# Reading a nanobody's interface with an ArsR-type protein

The target is an ArsR-type helix-turn-helix domain protein, from a family best known for bacterial transcriptional regulators.

Target sequence: MDLLEIFKALSNPTRLQILKGLKDPAKNFPPQDEGDVHTVGVCVSSIQEGIGLSQSTVSGYLATLQRVGLVEVRRIGQWTYYKRNEATISALAEIIGKDL

Starting nanobody sequence: EVQLVESGGGLVQPGRSLTLSCAASGFTFEPNYMGWYRQAPGKQRELVAAINSVGTRYADSVKGRFTISRDNAKNSIYLQMNSLRPEDTALYYCAASQQTSDGVKFYWGQGTQVTVSS

Here is the predicted structure of the unmutated complex.
Amino acid sequence: MDLLEIFKALSNPTRLQILKGLKDPAKNFPPQDEGDVHTVGVCVSSIQEGIGLSQSTVSGYLATLQRVGLVEVRRIGQWTYYKRNEATISALAEIIGKDL
Amino acid sequence: EVQLVESGGGLVQPGRSLTLSCAASGFTFEPNYMGWYRQAPGKQRELVAAINSVGTRYADSVKGRFTISRDNAKNSIYLQMNSLRPEDTALYYCAASQQTSDGVKFYWGQGTQVTVSS
């Protein structure tokens, strides 16, 4: 776990708000046309629509979160899906509460 | 408290027009996304039209007949429905998305019934 890179990734309001929204994706994002959010995660277009920024900006934010392991990416056909990495987030919470 | 209140539903004959309204309140900022969804009995809820800062999007089945618009001063959206068909019969929901300090959130209204029948 690269703690400094995780903090850098979280040091953006929109990235943080995306990550928080992914805690309950069926409630927090617009319905998606393809794929069950509980099975595959939230597609990029639903995240982009909900945030109201360009797709390139939102894709960049998601790539930053994925690079540090805060989200997982899954590609199925032409659709790209993201979900929270609960293992990484739980490990981060332990480090913050016990080692910092 | 966040509230989305739809109005303007009713019974209309095929070929007629109807305007739906949705007033949004309780948001700390203007919602980033607002839209209209519909659900016919026994069917899944589907997007009808959406609007955000980037633009508008329409379901293929309503393109050229329906127009979404937004009045930021009144924090409201509208759906102009022209050339209505029996298959447009559904419960129409207003929806909105907003970035909050507790993350991105998505909100639904209670719905307004549109019935298209001769």

The site on the target combines helical residues, including Gln17, Lys20, Asn28 and Glu49 to Ile51, with loops around Phe29 to Asp33 and Gly52 to Ser54. The nanobody meets it with all three binding loops (CDR1, CDR2 and CDR3) and part of its framework. Numbering runs sequentially along each chain, without an antibody scheme.

All structures and binding effects described here are computed, not measured. Each mutant makes substitutions in the current lead, the best nanobody so far, and is compared with it.

## 1. Val104Leu and Phe106His

This mutant is flagged for a large drop in predicted affinity. In the starting CDR3, Val104 makes a backbone-to-backbone hydrogen bond with target Gln17 and rests against target Gln17, Phe29 and Ile51. Binder Phe106 covers target Asn28 to Pro31. The mutant cannot be placed reliably, so its contacts are unknown. Polar histidine may suit that largely nonpolar stretch poorly, but this pair cannot separate the two effects.

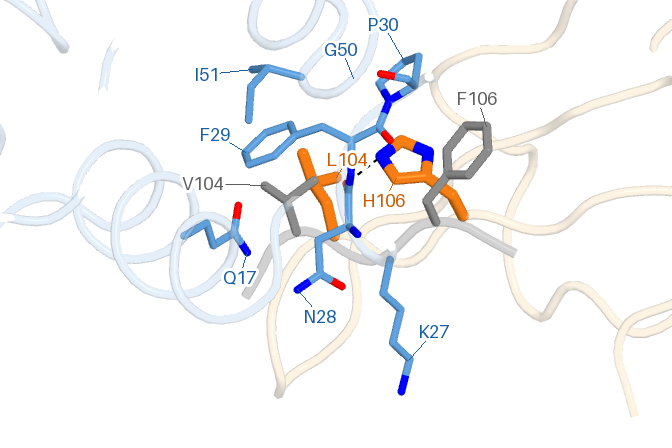
Val104Leu and Phe106His, with old side chains in gray, new ones in orange, and target residues including Gln17, Phe29 and Ile51 in blue. Dashes in these pictures mark polar contacts in a single prediction; the text goes by what most predictions agree on, which may be fewer bonds.

## 2. Glu30Pro and Phe106Leu

Predicted binding surpasses that of the starting design. Binder position 30, in CDR1, has no consistent target contact before or after. Leu106 keeps only target Asn28 from the stretch that phenylalanine covered.

Elsewhere, binder Val104 trades packing against target Gln17 for another hydrogen bond to it. Binder Asn32 loses its bond to target Ile51, and binder Ser97 its packing against target Gly50. These contacts do not readily explain the gain, though proline might stiffen CDR1. Both substitutions are carried forward.

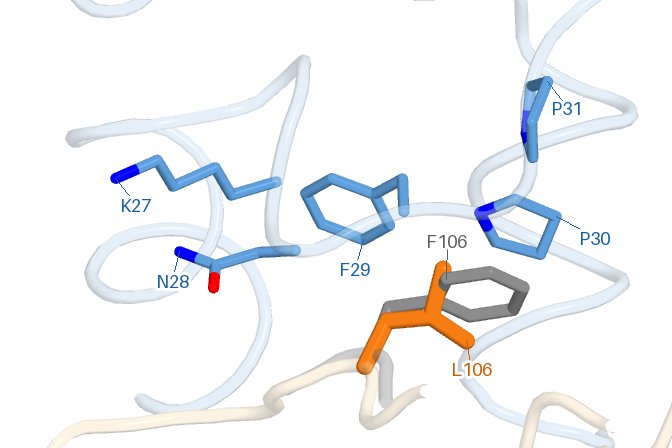
Phe106Leu beside target Lys27 to Pro31.

## 3. Leu106Tyr

Engagement with the target is predicted to fade sharply. Binder Leu106 lies against target Asn28, whereas the tyrosine mutant has no dependable docking position. Phenylalanine was accommodated here, so the added hydroxyl is a likelier problem than the ring. Leucine stays.

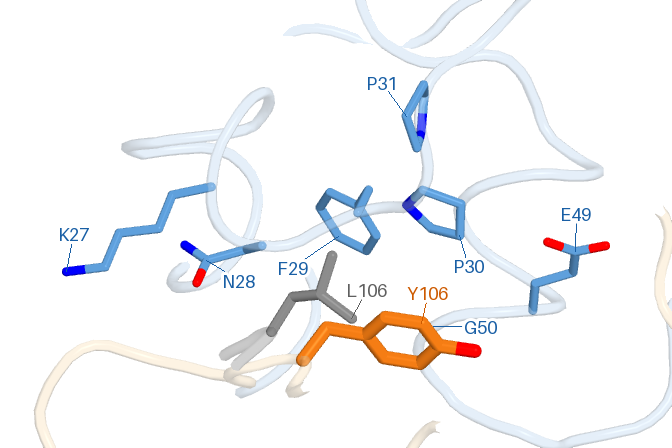
Leu106Tyr near target Asn28, Phe29, Pro30 and Pro31.

## 4. Arg57Gln and Ser97Arg

The prediction classes this pair as strongly affinity-lowering. Binder Arg57 forms salt bridges with target Asp33 and Glu49, and binder Ser97 hydrogen-bonds to the backbone of target Gly50. No convincing complex emerges for the mutant. Either removing the charge at 57 or crowding position 97 could be responsible.

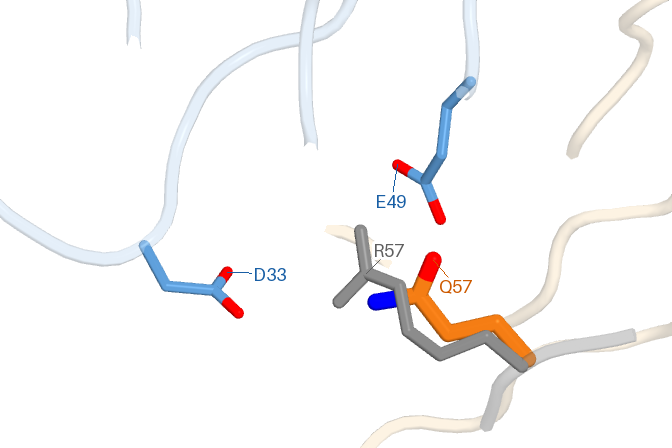
Arg57Gln, overlaid on the earlier design's pose, with target Asp33 and Glu49.

## 5. Val104Phe and Lys105Gly

With these substitutions, the nanobody is expected to bind far less avidly. Its Val104 sits against target Phe29 and Ile51, while its Lys105 only grazes target Asn28. The mutant's placement is uncertain. Phenylalanine may be too bulky, or glycine may loosen CDR3.

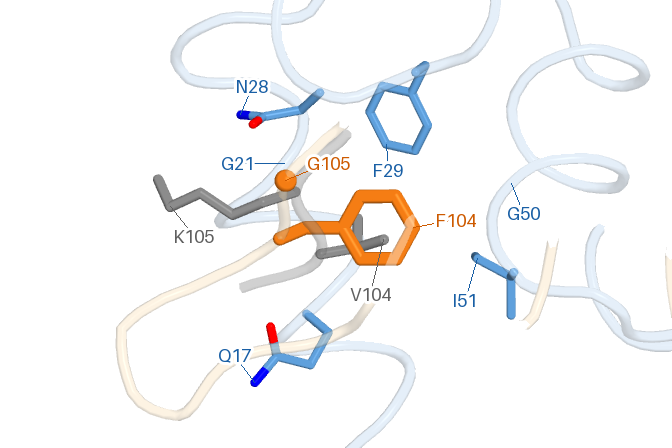
Val104Phe and Lys105Gly near target Gln17, Asn28, Phe29 and Ile51.

## 6. Gly103Ser and Leu106Asn

Computed affinity falls steeply. Binder Gly103 skims target Gln17, Lys20 and Gly21, and binder Leu106 contacts target Asn28, but the new contacts cannot be assigned. Serine adds a side chain where room may be scarce, and asparagine makes a hydrophobic position polar. Either could be costly.

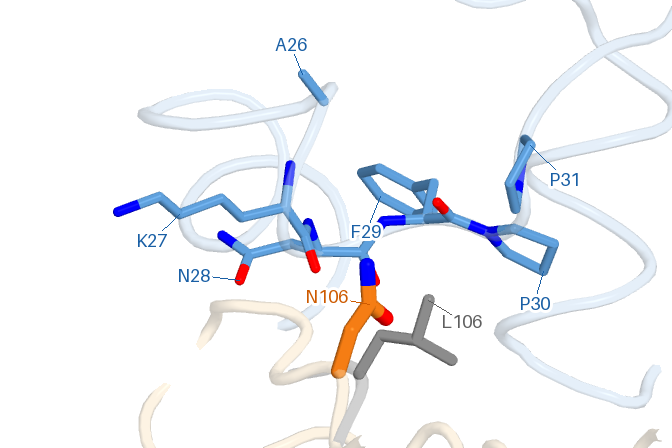
Leu106Asn, overlaid on the earlier design's pose, with target Ala26 to Pro31.

## 7. Gly103Glu

Modelled binding trails far behind that of the current lead. Glycine's light contact with the target helix gives way to an unresolved arrangement. This single substitution shows that binder position 103 is sensitive in itself, perhaps because the loop needs glycine's small size or unusual backbone angles.

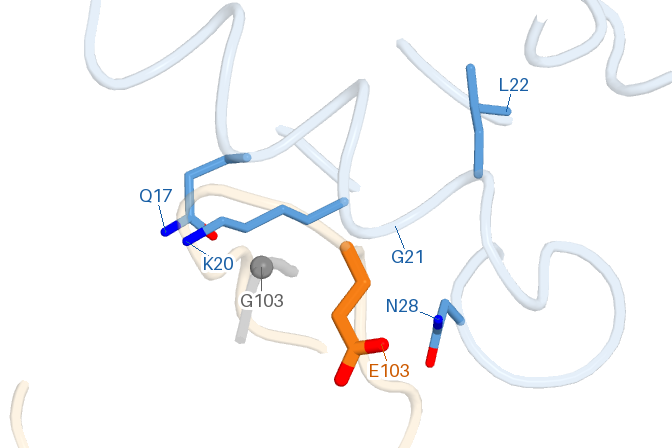
Gly103Glu, overlaid on the earlier design's pose, near target Gln17, Lys20 and Gly21.

## 8. Ser101Trp

Predicted engagement weakens greatly. Binder Ser101 hydrogen-bonds through its backbone to target Lys20, and the tryptophan mutant yields no trustworthy complex. Even a backbone contact can depend on the side chain, since a large ring may push the loop out of position.

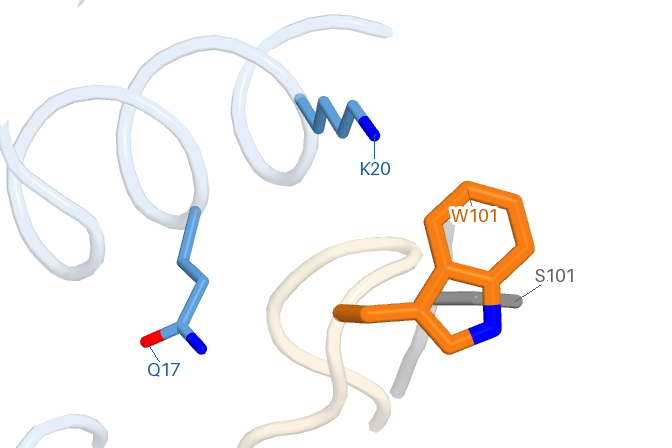
Ser101Trp beside target Gln17 and Lys20.

## 9. Val104Phe

On its own, this substitution is computed to be strongly affinity-lowering. Binder Val104 makes two hydrogen bonds to target Gln17 while nestling against target Phe29 and Ile51. Phenylalanine leaves the docking undetermined even with binder Lys105 intact, which suggests that the ring does not fit.

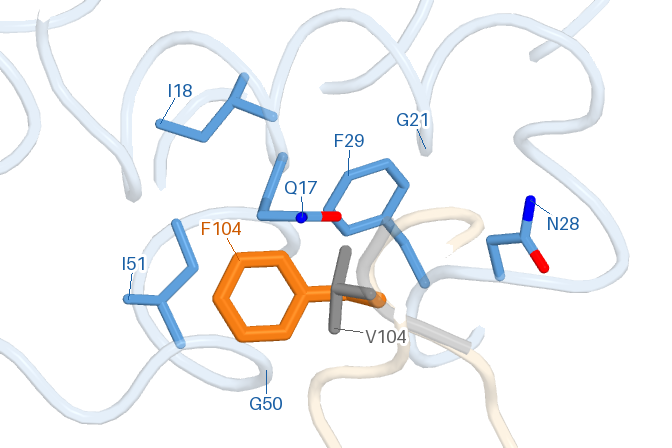
Val104Phe among target Gln17, Gly21, Phe29 and Ile51.

## 10. Asn32His

With histidine here, the nanobody is expected to bind less avidly. Both old and new residues lean on target Ile51, but binder Asn52 loses its hydrogen bond to the backbone of target Glu49. The larger side chain may nudge neighbouring CDR2. Asparagine is retained.

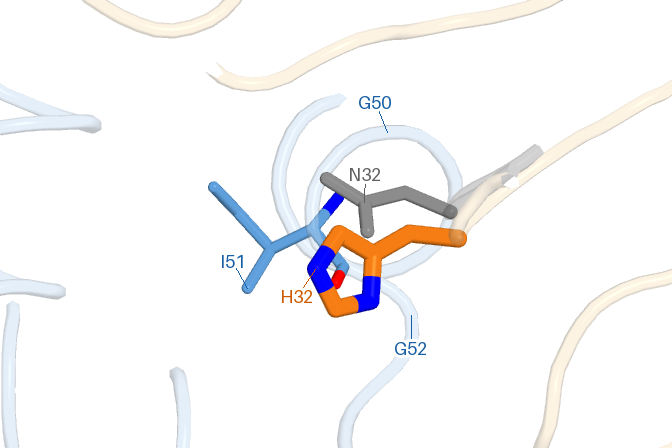
Asn32His beside target Gly50, Ile51 and Gly52.

## 11. Gln99Phe

Predicted affinity goes up. Binder Gln99 lies against target Gln17, and phenylalanine keeps that contact while also reaching target Ile51. Covering this hydrophobic side chain with an aromatic ring plausibly accounts for the gain. Phe99 joins the current lead.

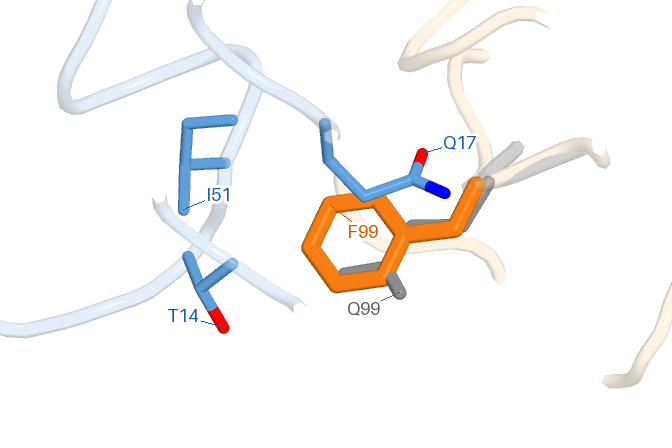
Gln99Phe with target Thr14, Gln17 and Ile51.

## 12. Ser53Ala

Modelled binding exceeds that of the current lead. In CDR2, Ser53 hydrogen-bonds to the backbone of target Gly52, which alanine merely brushes. The contacts alone do not explain the improvement; perhaps the bond fails to repay the cost of stripping water from the hydroxyl. Ala53 is kept.

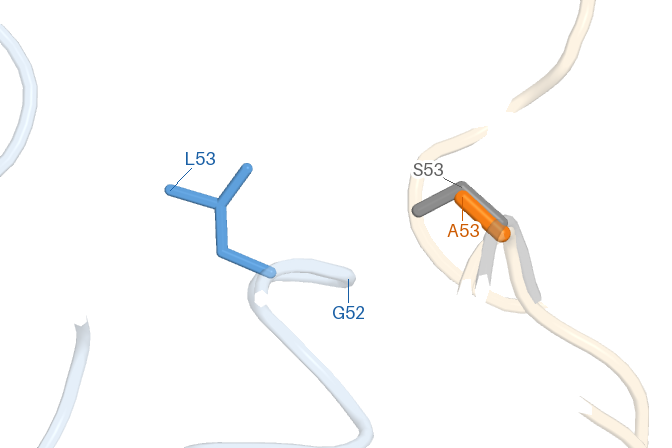
Ser53Ala beside target Gly52 and Leu53.

## 13. Lys105Tyr

Engagement is predicted to fall away markedly. Binder Lys105 has only glancing contact with target Asn28, yet the tyrosine mutant cannot be positioned with confidence. So slight a contact does not explain the loss, which may instead involve loop shape or charge.

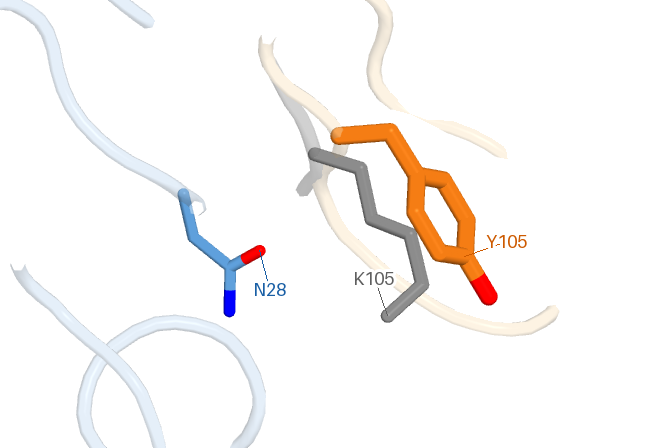
Lys105Tyr beside target Asn28.

## 14. Ser97Thr and Val104Leu

The prediction marks this pair as affinity-enhancing. Binder Thr97 preserves the hydrogen bond to the backbone of target Gly50. Binder Leu104 keeps both bonds to target Gln17 and extends its packing from target Phe29 and Ile51 to Gly50.

Leucine may fill the space better than valine without phenylalanine's rigid bulk, although threonine could also supply the gain. The result also casts suspicion on Phe106His in the first mutant, albeit in a different background. Both new residues enter the current lead.

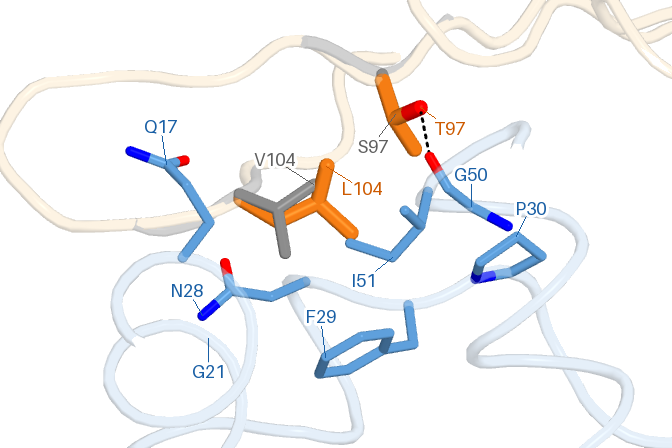
Val104Leu and Ser97Thr near target Gln17, Phe29, Gly50 and Ile51.

## 15. Gly103Gln

This mutant is expected to bind much less avidly. Where glycine skimmed target Gln17, Lys20 and Gly21, glutamine grazes target Lys20 and Asn28. Binder Thr100, Ser101 and Leu104 each lose a backbone hydrogen bond to target Gln17 or Lys20.

Binder Thr97 and Leu106 gain contact with target Pro30, and the latter also bonds to the backbone of target Lys27. CDR3 seems to shift away from its anchors, and the new contacts do not compensate.

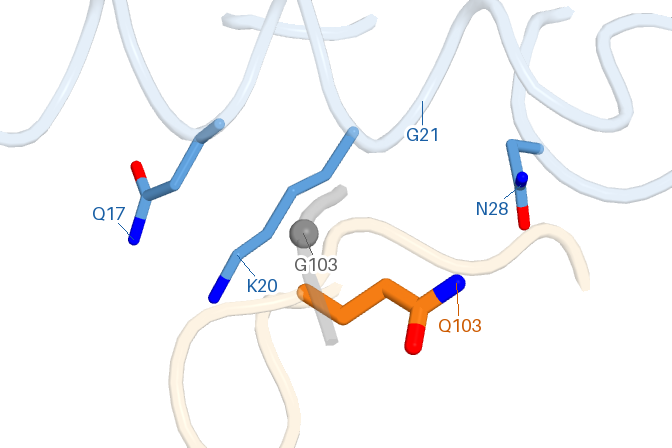
Gly103Gln with target Gln17, Lys20, Gly21 and Asn28.

## 16. Val54Ala and Phe99Met

Computed affinity is sharply down. Binder Val54 presses against target Leu53, whereas alanine only just reaches target Gln48. Binder Met99 still contacts target Gln17 and Ile51. Binder Leu104 loses both hydrogen bonds to target Gln17, although binder Gly103 gains one and binder Thr97 now meets target Pro30. Lost hydrophobic contact and a displaced CDR3 may both contribute, and neither substitution can be singled out.

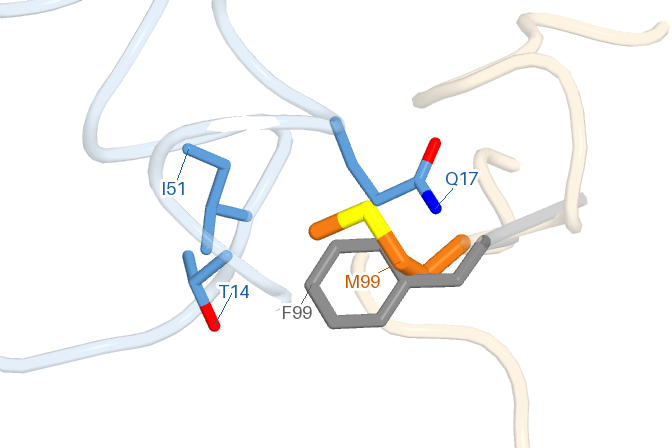
Phe99Met with target Thr14, Gln17 and Ile51.

## 17. Leu106Gln

Predicted binding falls far short of the current lead's. Leucine's contact with target Asn28 gives way to a complex too uncertain to interpret. Glutamine is similar in size, so polarity is the likelier cause, consistent with the histidine, tyrosine and asparagine mutants here.

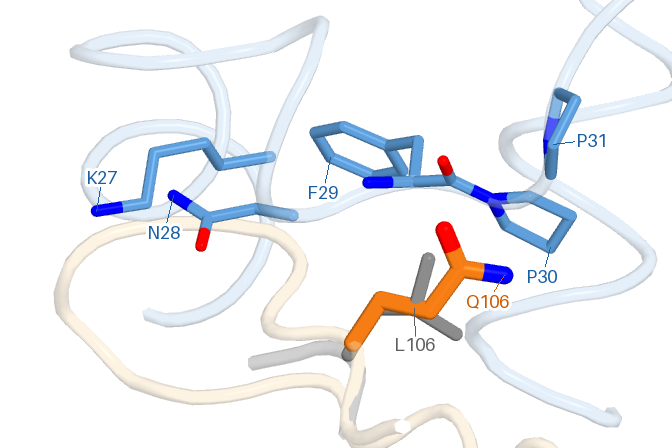
Leu106Gln, overlaid on the earlier design's pose, with target Lys27 to Pro31.

## The resulting design

The best design is mutant 14, which is predicted to bind far better than the start and has a confidently modelled interface. It carries Glu30Pro, Ser53Ala, Ser97Thr, Gln99Phe, Val104Leu and Phe106Leu.

Final sequence: EVQLVESGGGLVQPGRSLTLSCAASGFTFPPNYMGWYRQAPGKQRELVAAINAVGTRYADSVKGRFTISRDNAKNSIYLQMNSLRPEDTALYYCAATQFTSDGLKLYWGQGTQVTVSS

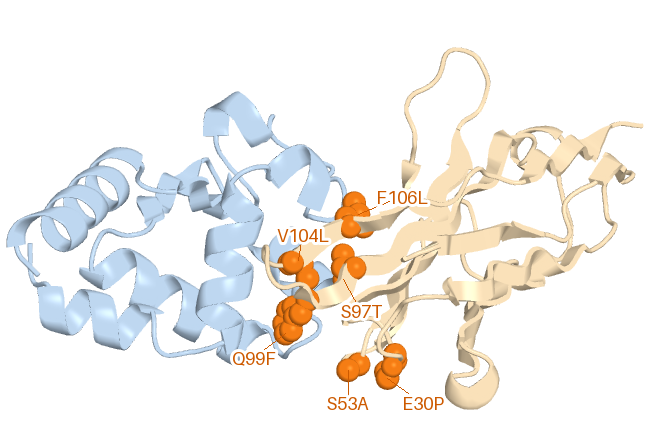
The whole final complex, with the target in pale blue, the binder in pale orange, and side chains that differ from the start as orange spheres.

## What this target wants from a binder

The predictions favor a CDR3 whose backbone, at positions 100, 101 and 104, hydrogen-bonds to target Gln17 and Lys20. They prefer glycine at binder position 103, a small residue at 101, and serine or threonine at 97 to meet target Gly50. Nonpolar binder side chains complete the fit: phenylalanine at 99 against target Ile51, an aliphatic residue at 104 against target Phe29 and Ile51, and leucine at 106.

Outside CDR3, the favored design bonds Asn32 and Asn52 to the target backbone, pairs Arg57 with target Glu49, and sets Val54 against target Leu53. Its Tyr33, Tyr37 and Trp108 cover target Pro30 and Pro31, though no mutant tests them. Alanine is preferred to serine at binder position 53.

In the binder, the predictions argue against side chains at 103, polar groups at 106, histidine at 32, and bulky aromatics at 101, 104 or 105. Removing Arg57, shrinking Val54 or placing arginine at 97 also looks risky, though that evidence comes only from paired substitutions.